The starting design is a 66-residue helical minibinder against serine O-acetyltransferase from an unclassified Curtobacterium. Every structure and effect described here comes from a computer model of the interface, not from measurement.

Target sequence, possibly one domain of the enzyme: MGMTAMIVDYRRVPVLGNLLRQFGYVLGFDCPASIEVGKRLTIEHRGVGTVLHPRVKIGDDVRIYHHVTIGRARLDGSYPGHTYIGDGAILCTGAVILTGTSDRHIGARAVIGANSVVTQDVPAGEVWAGNPAKKVSDRNWG

Starting binder sequence: SEEAERMADLIRFAKSMLEGSMSIDELMDQAQEDKEFFENAGGDSEDAQVLIAVLDEIYDMLKARQ

Backbone model:
């Protein structure tokens, strides 16, 4: 089990979780203790540069690449809604998912293309890319 | 306790890595010293085993940078 997986898995263990989070900062990986994570999360490339805001909920079998930002859309201090990452979704390198005050949903098996900026909900099974991200295809593999 | 003091020292160690205030050799020495502490004093606790594994990975990453 690698360090990034331990940072996630032990995030809520008193004292240890905070210590592991500090080591994560050395990688540029920030996973708050408050996130919810399903089974078999895959974080590619040690999660270098990947940052999650505190109200993220991740389903099962999700894959998250490096340099992914799941962040707040508003700069005015407004508290963000929850960001839900559906089962089997893939967040490619450099993807940015922005959540305003309403919840953001990335549907099951959705694919967010590299360097894309998502500013609206993404339906299940769709491939979205660009800035702002728009549907480019349906996911028709596996 | 000595375990509590060592855990607090690990937070300072992580911050030293972020700030670039220690050389790679110094960081490797510190990681090995802390690993040995938890190997000898931490017993079979899951927390100690996690810390040993993390310190091993940090040591290997630093060694690759030499």

The binder lays its first and third helices across a largely hydrophobic, helical patch near the start of the target chain. Helix 1 covers target V15, L19, Q22, F23, Y25 and V26. Helix 3 covers target M3, M6, L16, L20, F23 and L27, and makes polar contacts with target Y10, R46 and the backbone of M3. Each variant is compared with the parent, meaning the best design up to that point.

Is the L10F variant expected to bind the target worse?

Prediction: Yes, far worse. In the parent, L10 of helix 1 rests against target L19 and F23. With phenylalanine there, the model cannot place the binder reliably. The side chain is still hydrophobic, so the trouble may be the fit of a rigid ring in a space suited to leucine.

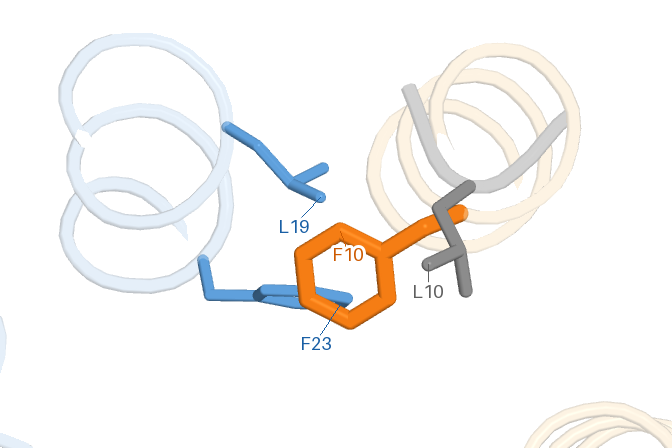
L10F overlaid on the parent's pose near target L19 and F23, with the old side chain gray, the new one orange and target residues blue. Only one of the repeated predictions is pictured each time, with dashes for its possible hydrogen bonds; the text counts only contacts that most of the models share.

If we make L10E, do we lose predicted affinity?

Prediction: Yes, affinity falls sharply. Again no dependable complex emerges. Glutamate would bring a charge against target L19 and F23, which offer nothing to repay the loss of its surrounding water. Together with L10F, this suggests that both shape and hydrophobicity matter here.

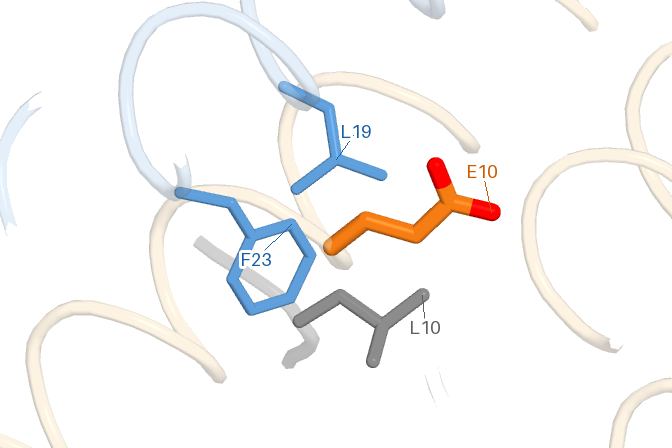
L10E overlaid on the parent's pose, beside target L19 and F23.

Is the combination of A14L and L18F likely to be harmful to predicted binding?

Prediction: Yes, likely harmful. On helix 1, A14 sits against target Q22 and F23, and L18 against target Y25 and V26. Both replacements add bulk, and the variant's position on the target is uncertain. Crowding is plausible, but neither substitution can be singled out.

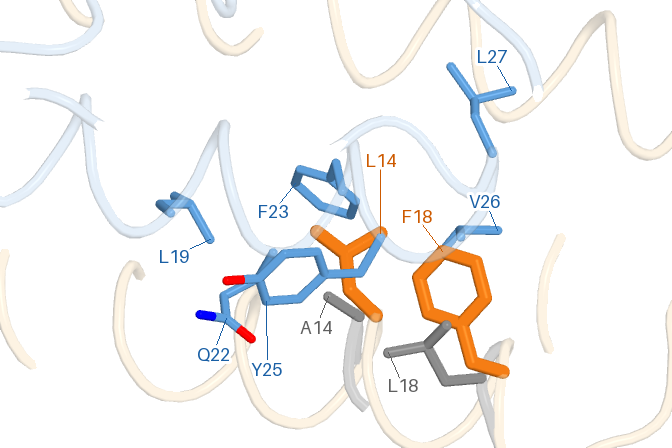
A14L and L18F overlaid on the parent's pose, with target L19, Q22, F23, Y25, V26 and L27.

Is the L18Q variant expected to bind the target worse?

Prediction: No, far better. Leucine offered only nonpolar contact with target Y25 and V26. Glutamine gives up V26, stays against Y25, and hydrogen-bonds to target Q22, including its backbone. Binder M17 also gains contact with target F23. This edge of the patch seems to reward an amide that can satisfy nearby polar groups. The variant becomes the parent.

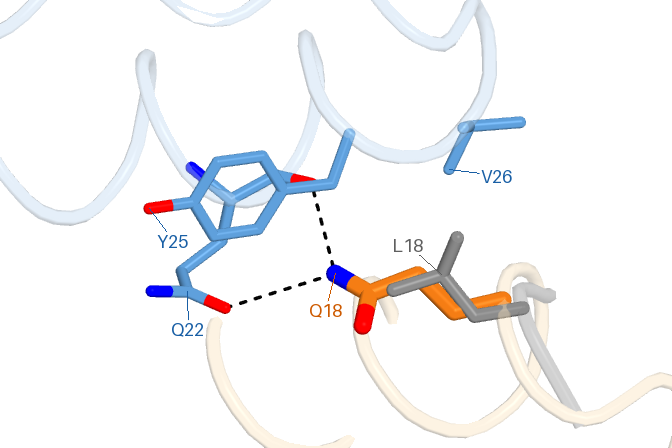
L18Q shown with target Q22, Y25 and V26.

If we make V54M, do we lose predicted affinity?

Prediction: Yes, affinity falls steeply. V54, on helix 3, nestles among target M3, L20 and F23. Methionine keeps L20 and F23 but loses M3. A compact, branched side chain probably fills this hollow better than a long, flexible one, so the parent keeps its valine.

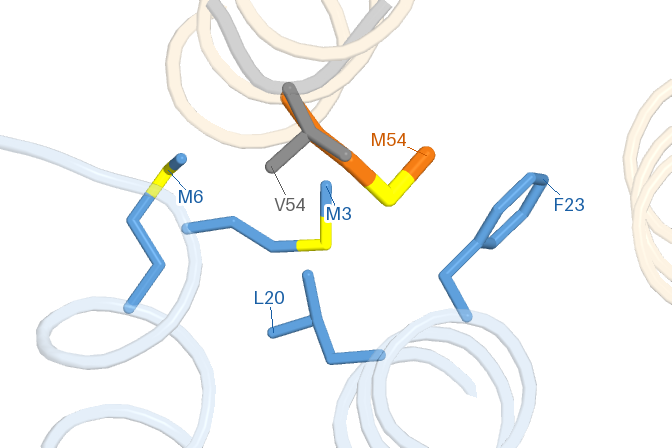
V54M among target M3, M6, L20 and F23.

Is the combination of F13Q and E57L likely to be harmful to predicted binding?

Prediction: Yes, likely very harmful. F13 of helix 1 lies against target F23. E57 of helix 3 contacts target M3, hydrogen-bonds to its backbone and forms a salt bridge with target R46. The variant, which has no reliable placement, gives up both an aromatic ring and a carboxylate. Either loss, or both, could be responsible.

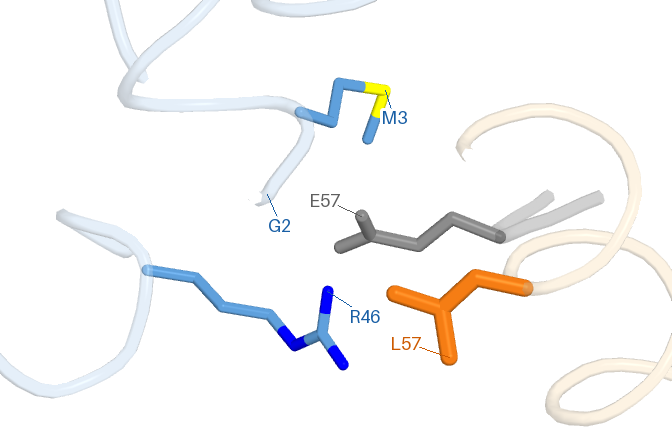
E57L overlaid on the parent's pose, near target G2, M3 and R46.

Is the I58K variant expected to bind the target worse?

Prediction: Yes, much worse. I58 on helix 3 touches target M3 and F23, and with lysine the model finds no convincing arrangement. The likely cost is that of putting a positive charge between nonpolar side chains while removing isoleucine's branched surface.

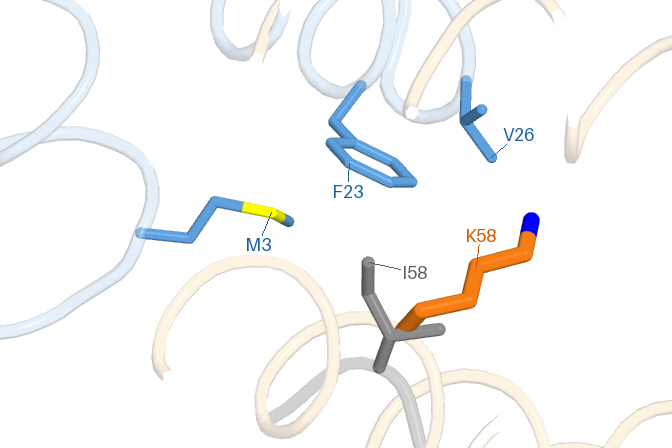
I58K overlaid on the parent's pose, with target M3, F23 and V26.

If we make A53V, do we lose predicted affinity?

Prediction: No, we gain it. Alanine and valine at this helix 3 position both contact target M6, so no new partner explains the gain. Valine's extra methyl groups may simply cover the methionine more fully. A53V joins L18Q in the parent.

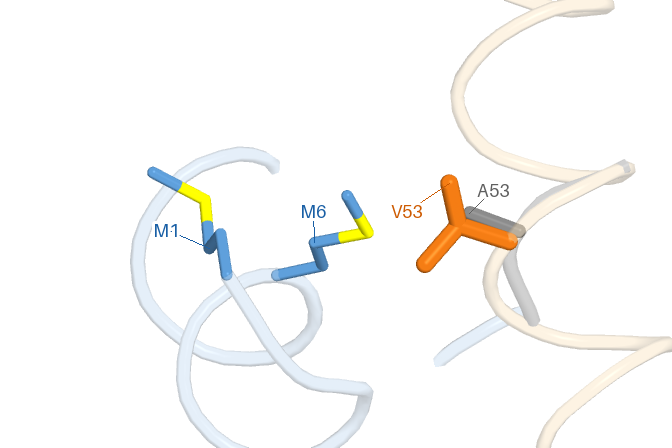
A53V beside target M1 and M6.

Is M7T likely to be harmful to predicted binding?

Prediction: Yes, likely very harmful. In the current parent, M7 reaches from helix 1 to target V15, L16 and L19. Threonine retains only V15. Being shorter and more polar, it probably leaves the leucines less well covered; it is also a poorer helix former than methionine.

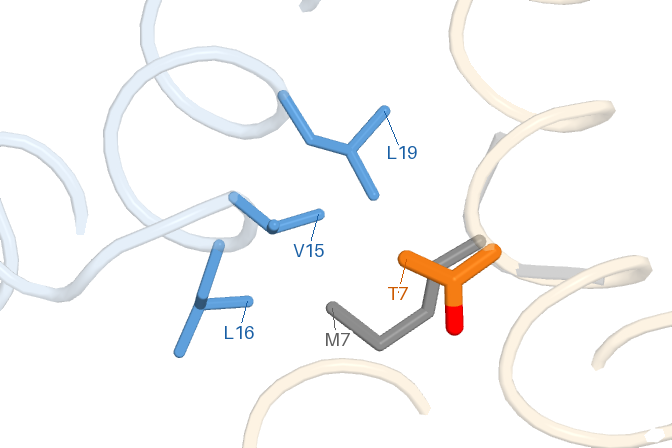
M7T with target V15, L16 and L19.

Is the variant carrying R6K and I11F expected to bind the target worse?

Prediction: No, better. Both positions are on helix 1. Position 6 makes no consistent target contact as either arginine or lysine. I11 touches only target L19, whereas F11 spreads over target V15, N18, L19 and Q22. Meanwhile, binder M7 loses target L16 and binder L51 loses target L19. The ring's broader coverage is a plausible source of the gain, but neither substitution is tested alone. Both pass into the parent.

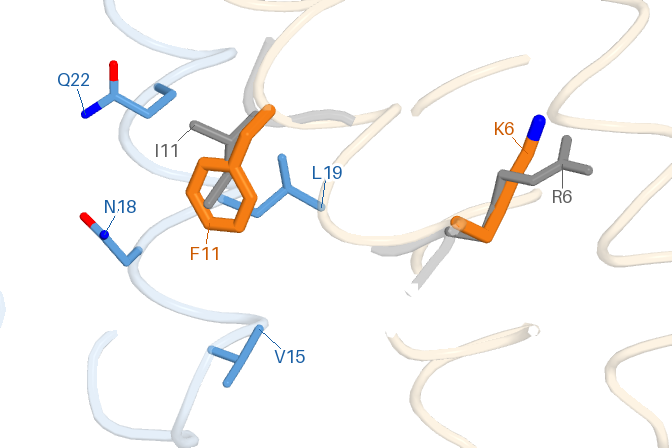
I11F and R6K, shown with target V15, N18, L19 and Q22.

If we make K15D, do we lose predicted affinity?

Prediction: Yes, affinity falls. K15 on helix 1 has no lasting contact with the target, and aspartate only grazes target Q22, so the contacts do not explain the loss. The charge reversal or aspartate's weak helix preference might contribute.

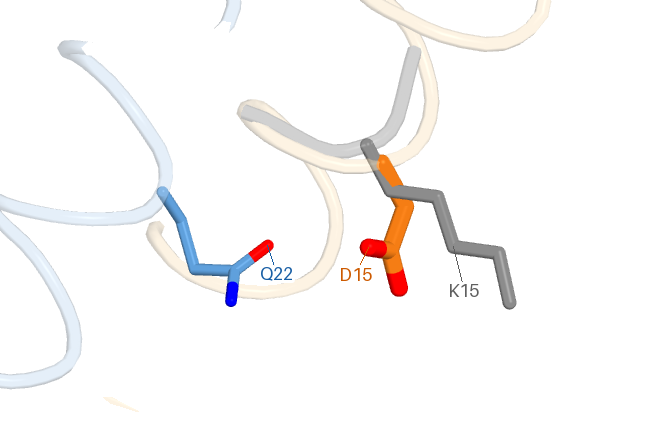
K15D near target Q22.

Is L10W likely to be harmful to predicted binding?

Prediction: Yes, likely very harmful. In this parent, L10 leans on target L19. Tryptophan, like phenylalanine and glutamate before it, leaves the complex without a trustworthy structure. All these results fit a snug, nonpolar site with little tolerance for either rings or charge.

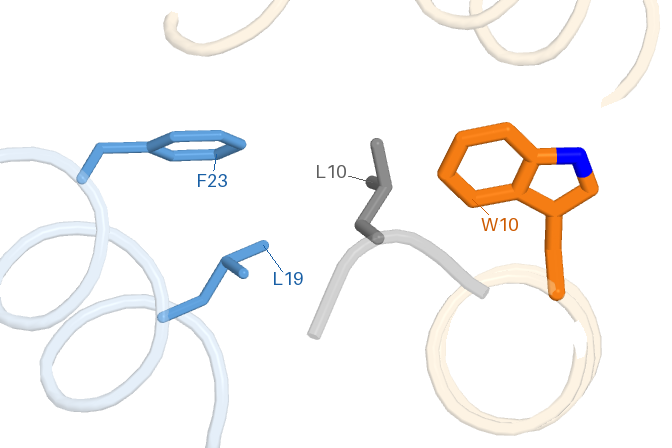
L10W overlaid on the parent's pose, beside target L19 and F23.

Is the A14W variant expected to bind the target worse?

Prediction: Yes, far worse. A14 fits against target Q22 and F23, while tryptophan keeps only F23. Binder F13 and M17 both lose target F23, and binder Q18 loses its hydrogen bond to the backbone of target Q22, although binder M7 regains target L16. The large ring seems to wedge this end of helix 1 away. A need for a small residue here would also fit the earlier variant containing A14L.

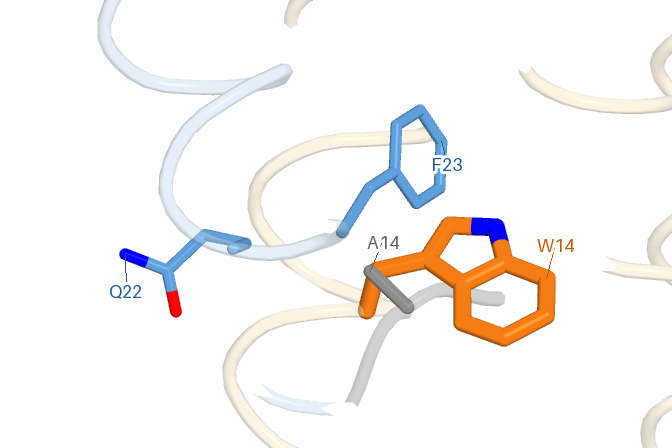
A14W with target Q22 and F23.

If we make D47E, do we lose predicted affinity?

Prediction: No, affinity is about the same. Aspartate and glutamate at this helix 3 position both touch target L16. The charge is unchanged, and there appears to be room for the extra methylene. With no clear gain, the parent keeps D47.

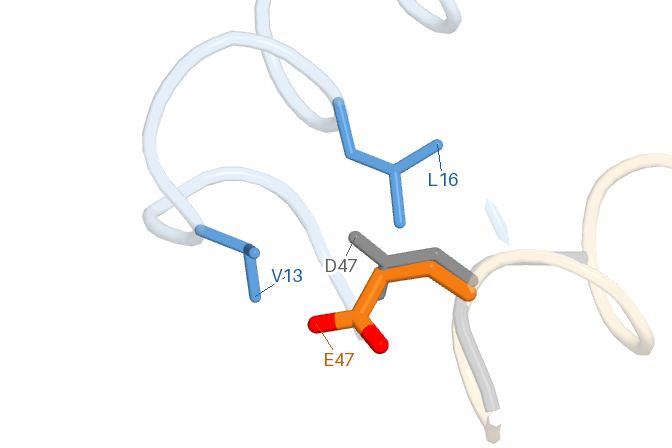
D47E near target V13 and L16.

Is M17K likely to be harmful to predicted binding?

Prediction: Yes, likely very harmful. M17 on helix 1 covers target F23 and V26, and the lysine variant cannot be positioned with confidence. Lysine has a similar reach but ends in a charge, which probably suits this nonpolar surface poorly, much as with I58K.

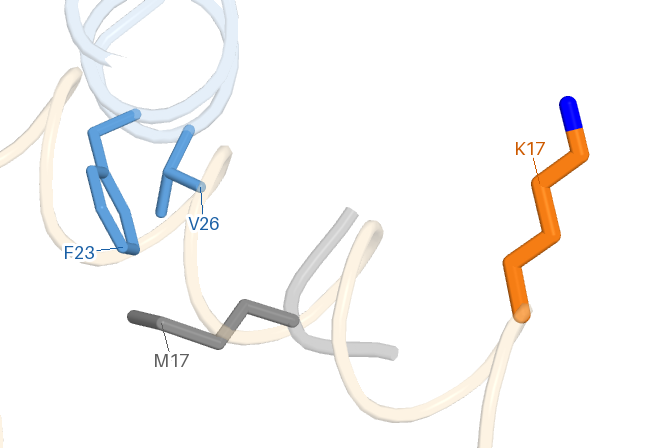
M17K overlaid on the parent's pose, with target F23 and V26.

Is the L55F variant expected to bind the target worse?

Prediction: Yes, worse. L55 on helix 3 only brushes target F23. Phenylalanine makes fuller contact with it, but binder V54 loses target L20. The ring may nudge the helix out of place, gaining a contact at the expense of a more useful one next door.

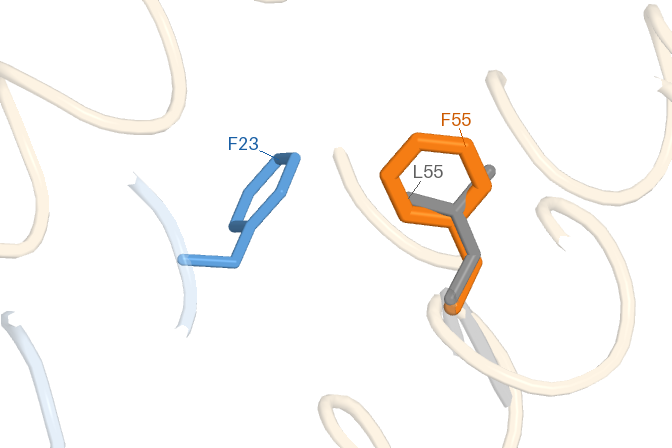
L55F beside target F23.

If we make V50W and E57N together, do we lose predicted affinity?

Prediction: Yes, affinity falls sharply. V50 on helix 3 is surrounded by target M6, Y10, L16 and L20, while E57 engages target M3 and R46. The model settles on no clear complex for the variant. Tryptophan may overfill the pocket, and neutral asparagine cannot form the salt bridge, but the two effects cannot be separated.

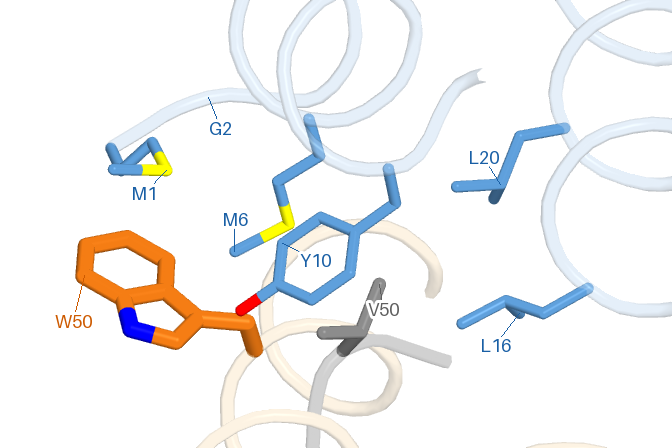
V50W overlaid on the parent's pose, with target M1, G2, M6, Y10, L16 and L20.

The best design overall carries R6K, I11F, L18Q and A53V. It is predicted to bind far better than the starting design, and its modelled interface is confident.

Final binder sequence: SEEAEKMADLFRFAKSMQEGSMSIDELMDQAQEDKEFFENAGGDSEDAQVLIVVLDEIYDMLKARQ

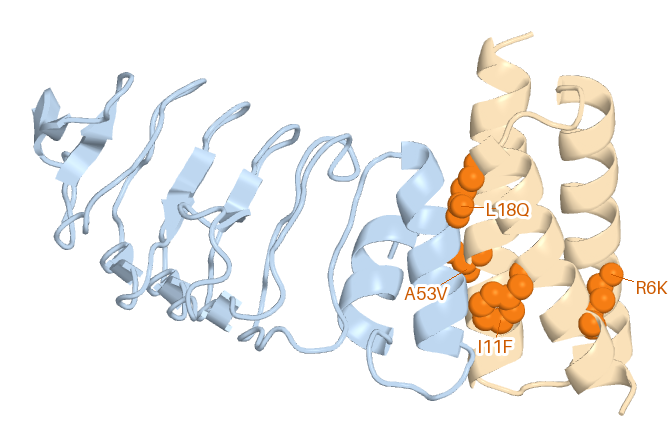
The whole final complex, with the target pale blue, the binder pale orange and side chains that differ from the start as orange spheres.

For this target, the predictions favor a closely fitted hydrophobic face with polar partners at its edges. On binder helix 1, they favor long, nonpolar M7 over target V15 and L19, leucine at position 10 against target L19, and a small residue at position 14. Binder F13 and M17 cover target F23, and F11, adopted together with R6K, spreads from target V15 to Q22. The largest predicted gain comes from glutamine at binder position 18, hydrogen-bonding to target Q22.

On binder helix 3, the predictions favor compact, branched side chains: V53 against target M6, V54 among target M3, L20 and F23, and I58 against target M3 and F23. Binder V50 fills a neighboring pocket and E57 pairs with target R46; both seem worth keeping, though they are changed only alongside other substitutions. Binder E46 hydrogen-bonds to target Y10 but is never varied, and position 47 accepts either acidic residue.

The predictions disfavor charge at binder positions 10, 17 and 58, aromatic bulk at 10, 14 and 55, threonine at 7, methionine at 54 and aspartate at 15. Added size appears to help only where there is room for it without dislodging the contacts that hold the helices against the target.